# Antibody Fv variants against a bacterial guanylate kinase

Target guanylate kinase: MSKLIVVTGPSGVGKTTLGKFLIQNLNLKKIITCTTRKIRTGERNGVDYNFFSQLEFKNLIEENRLAEHANVYGNLYGILKNDIYGSLESSHSLVIVDVQGAENIKKIIKKDIFVVFLLPPSRKEISERISKRNQDSIASYKKRIDFLKKEILWSSNADVEIINDDLEKCKKELGKVVSLFLEAS

Starting heavy and light chains, each numbered sequentially: VH: QVQLVQSGAEMKKPGSSVKVSCKASGGSILRFTLDWVRQAPGQGLEWMGGIIALLGTLKYAEKFQGRLTITADRATNTAYMELSSLRFEDTAIYYCARTNQLSWVHPEFHYWGQGTLVTVSS VL: DIVMTQSPLSLPVTPGEPASISCRSNQSLLFLDFLHLLNWYLQRPGQSPQVLIYFASNRFPGVPDRFSGSGSGTDFTLKISRVEAEDVGVYYCMQSESSNKTFGPGTKVDIK

All structures and binding outcomes here were predicted by computation, not measured.

## Variant 1

The model indicated that heavy p.Leu54Phe and p.Asn100Pro with light p.Phe31Tyr greatly weakened the interface. No reliable pose emerged, and the starting design remained the parent sequence. Only heavy Leu54 had made steady contact, against target Val177 and Leu180. Proline might have distorted heavy CDR3, but its effect was not isolated.

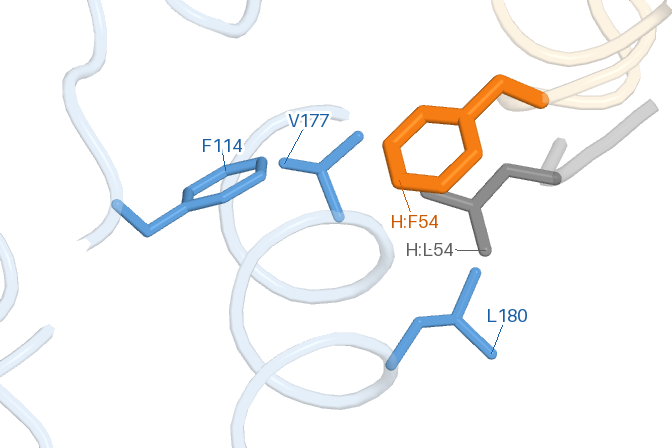
Heavy p.Leu54Phe near target Phe114, Val177 and Leu180, with the old side chain gray, the new orange and the target blue. Dashes in these pictures mark polar contacts in a single prediction; the text goes by what most predictions agree on, which may be fewer bonds.

## Variant 2

With heavy p.Leu102Met and light p.Asp33Glu and p.Phe34Gly applied, binding was expected to strengthen. In heavy CDR3, Met102 kept the packing on target Phe114 and Val160 and extended its backbone hydrogen bonding from Asp159 to the strand residue Glu161. In light CDR1, Glu33 left target Arg123 and Ser127 for Tyr141 and Ile145, while Gly34 gave up extensive helix packing. Better backbone pairing may have outweighed that loss. This became the parent sequence.

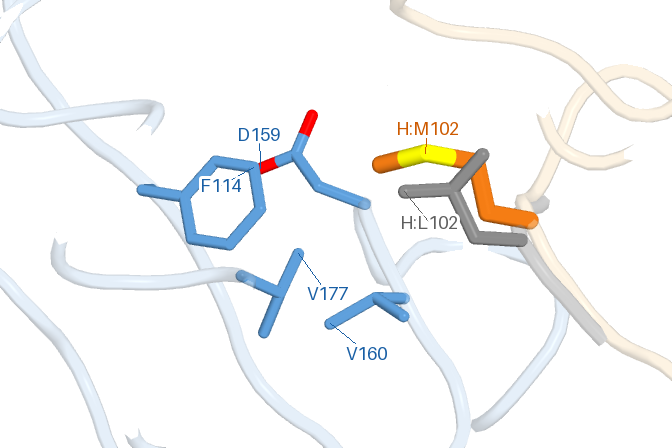
Heavy p.Leu102Met near target Phe114, Asp159, Val160 and Val177.

## Variant 3

Modeled here were heavy p.Arg31Ala and light p.Ser28Leu and p.Phe55Tyr, which appeared to impair binding severely. Heavy Ala31 lost the salt bridge to target Asp159 and the packing on Phe114, plausibly removing an anchor. Light Tyr55 kept target Leu153 but lost Ile152, and light position 28 stayed out of contact. The parent sequence was retained.

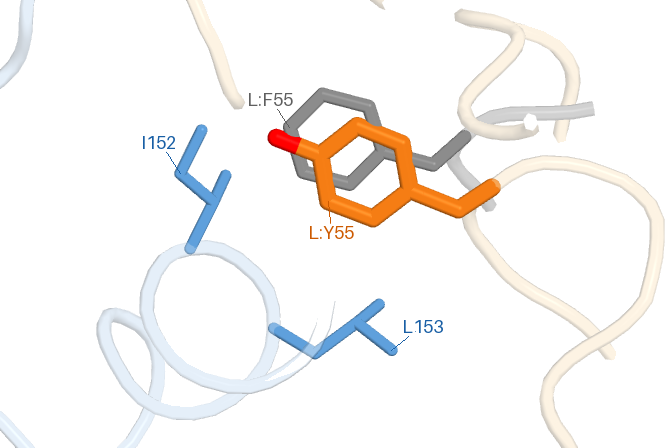
Light p.Phe55Tyr near target Ile152 and Leu153.

## Variant 4

According to the model, heavy p.Leu55Lys with light p.Asn58Val and p.Glu97Asn weakened the interface. Heavy Lys55, in CDR2, traded a backbone hydrogen bond to target Lys176 for a salt bridge with Glu173, which may not have repaid the cost of shedding water. Light Val58 still touched target Leu153, and light position 97 made no steady contact. None was kept.

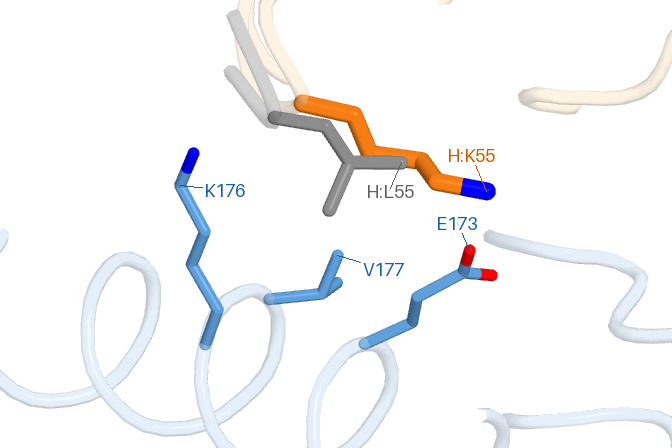
Heavy p.Leu55Lys near target Glu173, Lys176 and Val177.

## Variant 5

When heavy p.Gln101Asn and p.His106Phe and light p.Leu32Ile were applied, predicted binding strengthened. Heavy Gln101 had merely rested on target Glu161; the shorter Asn101 hydrogen-bonded to it and to the backbone of Ser155 and Ala158. Heavy Phe106 exchanged hydrogen bonds to target Ser155 and Glu161 for packing on Leu119 and Ile152, so polar and nonpolar groups both seemed better matched. Light Ile32 kept target Leu148. All three entered the parent sequence.

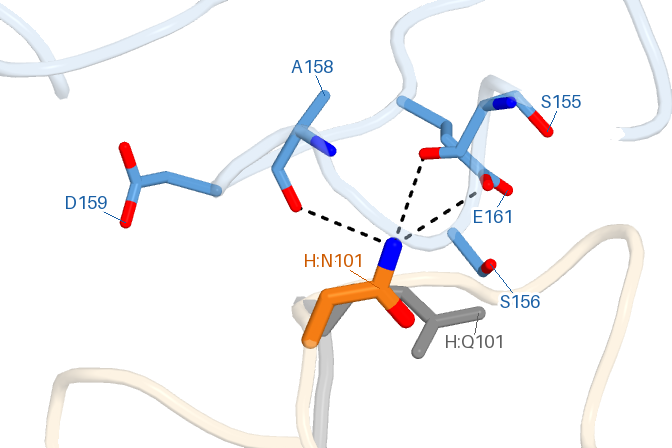
Heavy p.Gln101Asn near target Ser155, Ser156, Ala158, Asp159 and Glu161.

## Variant 6

Heavy p.Ser103Lys with light p.Phe31Gln and p.Ile32Trp was modeled next and appeared to impair binding severely, leaving no dependable pose. Heavy Ser103 had hydrogen-bonded to target Glu161, while light Phe31 and Ile32 had covered target Ile126, Ile152 and Leu148. Lost nonpolar packing or crowding could have been responsible. The parent sequence stood.

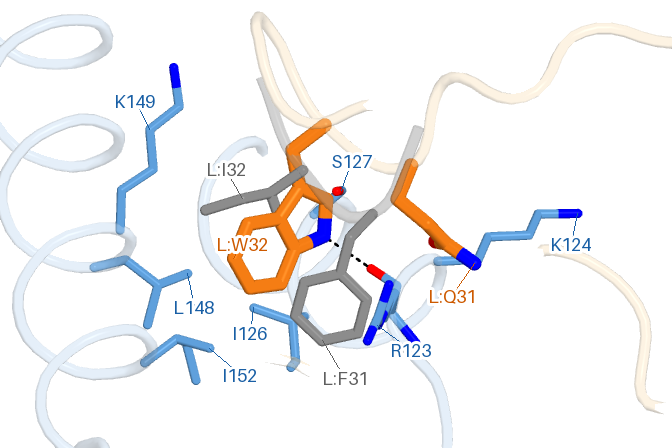
Light p.Ile32Trp and p.Phe31Gln near target Arg123, Ile126, Leu148 and Ile152.

## Variant 7

The model suggested that heavy p.Leu54His with light p.Gly34Ala and p.Asn58Ile greatly weakened the interface, and it could not place the antibody confidently. Heavy Leu54 had lain against target Phe114, Val177 and Leu180, a greasy patch probably ill suited to polar histidine. Light Gly34 had grazed target Lys149, and light Asn58 had touched Leu153. The variant was discarded.

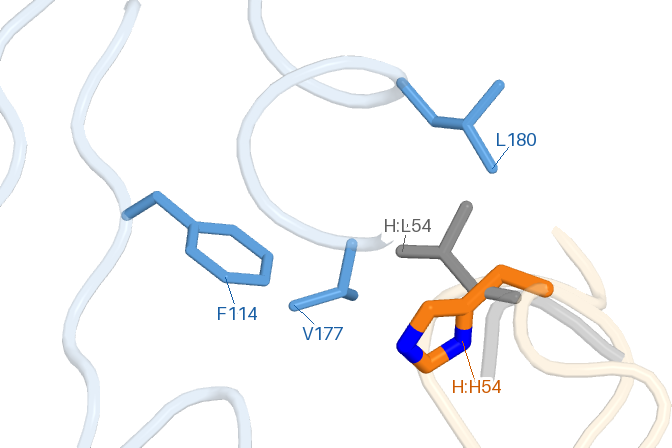
Heavy p.Leu54His, overlaid on the parent pose, near target Phe114, Val177 and Leu180.

## Variant 8

With heavy p.Leu54Asn and light p.Ile32Gln and p.Glu33Asp, binding was expected to weaken sharply, and the pose was uncertain. The first two mutations put amides where hydrocarbon had met the target's Phe114 patch and Leu148, likely a poor exchange. The third shortened a side chain that had reached target Ile145. The parent sequence was unchanged.

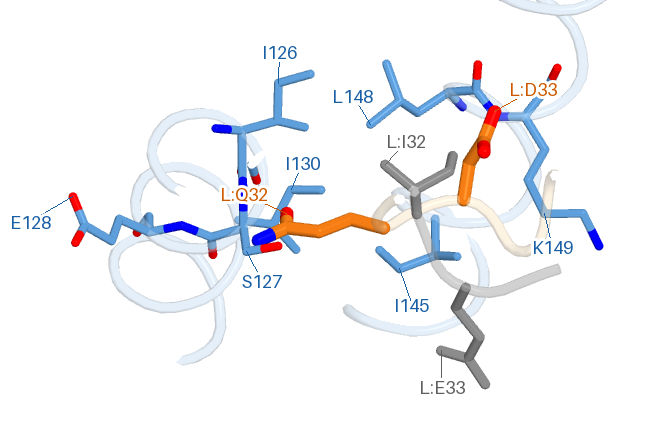
Light p.Ile32Gln and p.Glu33Asp, overlaid on the parent pose, near target Arg123, Ile145 and Leu148.

## Variant 9

This model combined heavy p.Leu54Phe, p.Leu58Thr and p.Pro107Glu with light p.Phe31Tyr, and binding appeared enhanced. Heavy Phe54 kept target Phe114 and Leu180 and reached Phe181 instead of Val177. Light Tyr31 left target Ile126, kept Ile152 and hydrogen-bonded to the backbone of Pro120 and Arg123. Heavy positions 58 and 107 made no steady contact, but heavy Asn100 gained a bond to the target's Ser156 backbone.

This became the parent sequence. Since heavy Phe54 and light Tyr31 had also appeared in variant 1, that result probably reflected its proline or its different background.

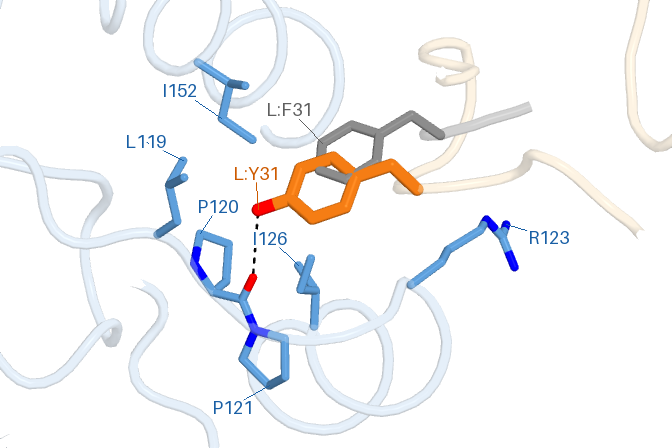
Light p.Phe31Tyr near target Pro120, Arg123, Ile126 and Ile152.

## Variant 10

In the model, heavy p.Asn101Gly, p.Val105Asp and p.Phe106Tyr greatly weakened the interface, with no trustworthy pose. Glycine removed the amide that had bonded to target Ser155, Ala158 and Glu161. The other mutations brought a charge and a hydroxyl to positions that had covered target Leu119, Ile163 and Ile152, probably a chemical mismatch. All were dropped.

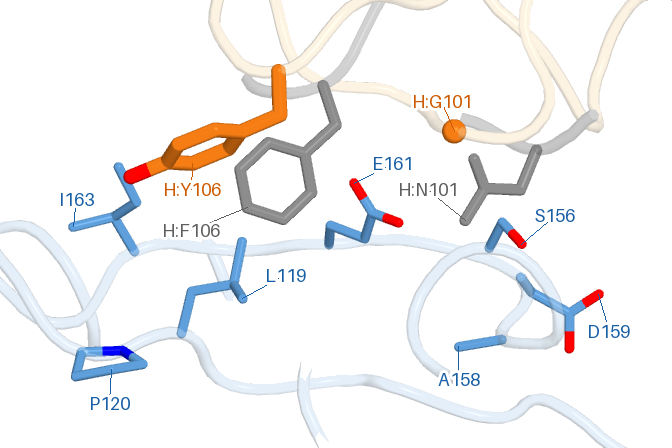
Heavy p.Asn101Gly and p.Phe106Tyr, overlaid on the parent pose, near target Leu119, Ser156, Ala158 and Glu161.

## Variant 11

Once heavy p.Asn101Tyr and light p.Leu30Asn and p.Gly34Leu were applied, predicted binding fell steeply. Heavy Tyr101 lay against target Ser156 and Glu161 without asparagine's hydrogen bonds, and heavy Asn100 lost its bond too. Light Asn30 lost a faint contact with target Arg123. Light Leu34 gained packing on target Ile145 and Lys149, apparently too little to compensate. The parent sequence stayed.

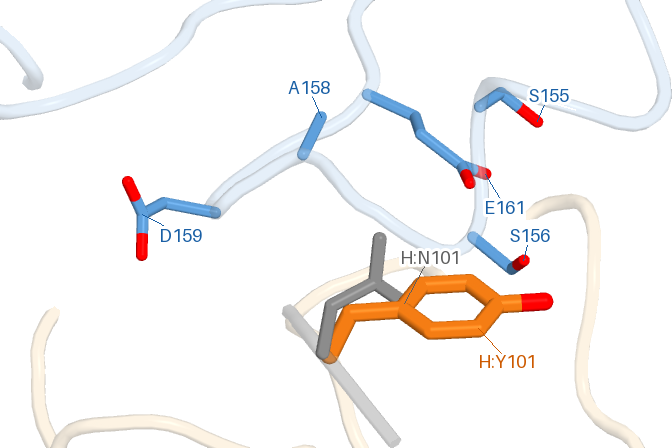
Heavy p.Asn101Tyr near target Ser155, Ser156, Ala158 and Glu161.

## Variant 12

Heavy p.Leu55Val, p.Met102Leu and p.Phe106His were modeled together and appeared to impair binding. Val55 shifted from target Val177 to Lys176. Leu102 kept both backbone bonds but lost target Phe114, and His106 traded target Leu119 and Ile152 for a hydrogen bond to Glu161. Reduced nonpolar packing was the likely cost, and none was kept.

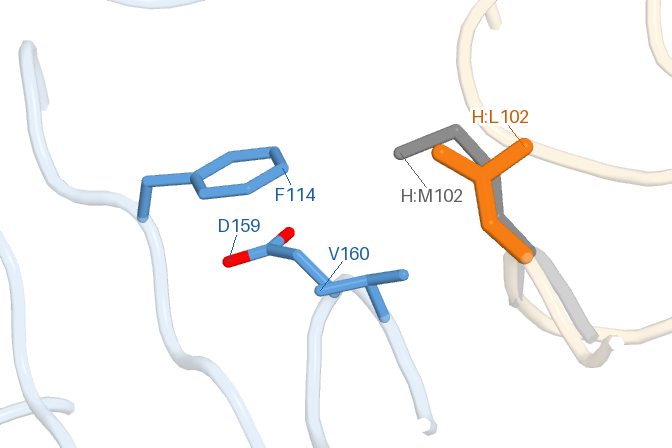
Heavy p.Met102Leu near target Phe114, Asp159 and Val160.

## Variant 13

The model indicated that heavy p.Asn101His and p.Val105Tyr with light p.Glu33Ser weakened the interface. Heavy His101 still bonded to target Glu161 but not to the Ser155 and Ala158 backbone, suggesting that polarity alone could not replace asparagine's geometry. Heavy Tyr105 lost target Leu119, and light Ser33 only brushed target Ile145 and its neighbors. The parent sequence was retained.

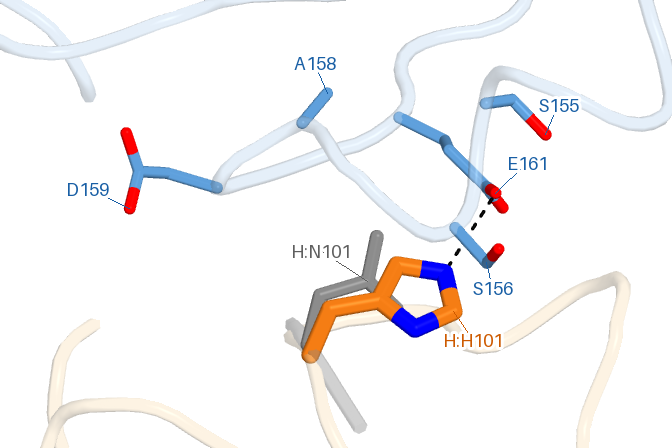
Heavy p.Asn101His near target Ser155, Ser156, Ala158 and Glu161.

## Variant 14

With heavy p.Phe54Tyr, p.Ser103Asp and p.Val105Leu applied, binding was expected to weaken greatly, and no reliable pose was found. Asp103 might have repelled target Glu161, serine's former partner. Tyr54 added a hydroxyl at the target's nonpolar Phe114 patch, and Leu105 added bulk where valine had met Leu119 and Ile163. These were not carried forward.

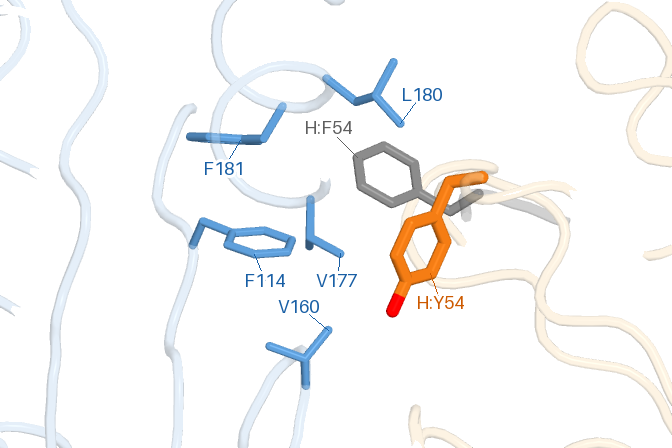
Heavy p.Phe54Tyr near target Phe114, Leu180 and Phe181.

## Variant 15

Modeled here were heavy p.Asn101Leu, p.Ser103Glu and p.Val105Ser, which appeared to impair binding severely and left the pose unresolved. Leucine could not supply asparagine's side-chain hydrogen bonds, glutamate brought like charge toward target Glu161, and serine offered little to target Leu119 and Ile163. Any of these could have contributed, and the parent sequence stood.

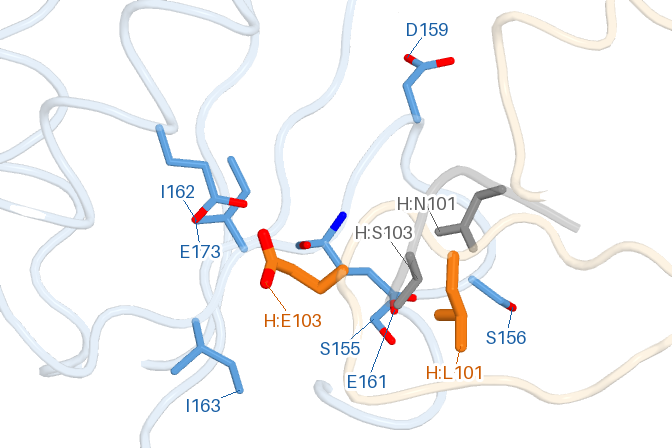
Heavy p.Asn101Leu and p.Ser103Glu, overlaid on the parent pose, near target Ser155, Ser156, Glu161 and Ile163.

## What the predictions favored

Variant 9, which inherited the mutations of variants 2 and 5, was best overall, with a confidently modeled interface and far better predicted binding than the start.

Final heavy and light chains: VH: QVQLVQSGAEMKKPGSSVKVSCKASGGSILRFTLDWVRQAPGQGLEWMGGIIAFLGTTKYAEKFQGRLTITADRATNTAYMELSSLRFEDTAIYYCARTNNMSWVFEEFHYWGQGTLVTVSS VL: DIVMTQSPLSLPVTPGEPASISCRSNQSLLYIEGLHLLNWYLQRPGQSPQVLIYFASNRFPGVPDRFSGSGSGTDFTLKISRVEAEDVGVYYCMQSESSNKTFGPGTKVDIK

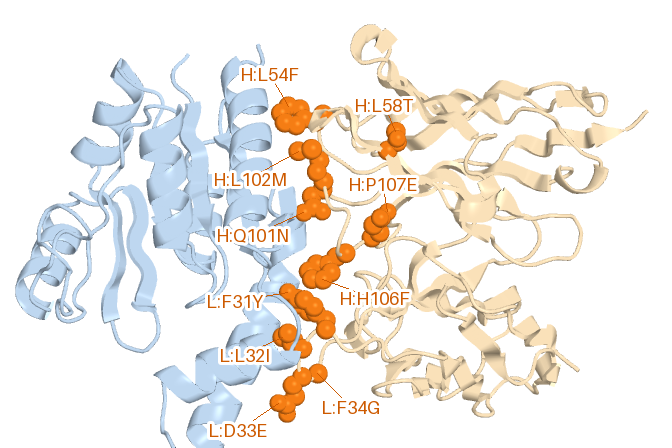
The final complex, with the target pale blue, the antibody pale orange and side chains that differ from the start as orange spheres.

The predictions favored compact polar side chains at heavy Asn100, Asn101 and Ser103 against the target's Ser155 to Glu161 stretch, with backbone pairing from heavy Met102 and a salt bridge from heavy Arg31 to target Asp159.

Around this polar center, they favored nonpolar packing: heavy Phe54 and Met102 on target Phe114, heavy Leu55 on Val177, and heavy Val105 and Phe106 on Leu119. Light Ile32, Leu35 and Phe55 covered the target helix from Leu148 to Leu153, while light Tyr31 combined packing with bonds to the target backbone at Pro120 and Arg123.

Disfavored variants carried polar groups at heavy 54 or light 32, charge at heavy 103, proline at heavy 100, or replacements for heavy Arg31, Asn101 or Val105. Because mutations always came in groups, each of these preferences remained an inference.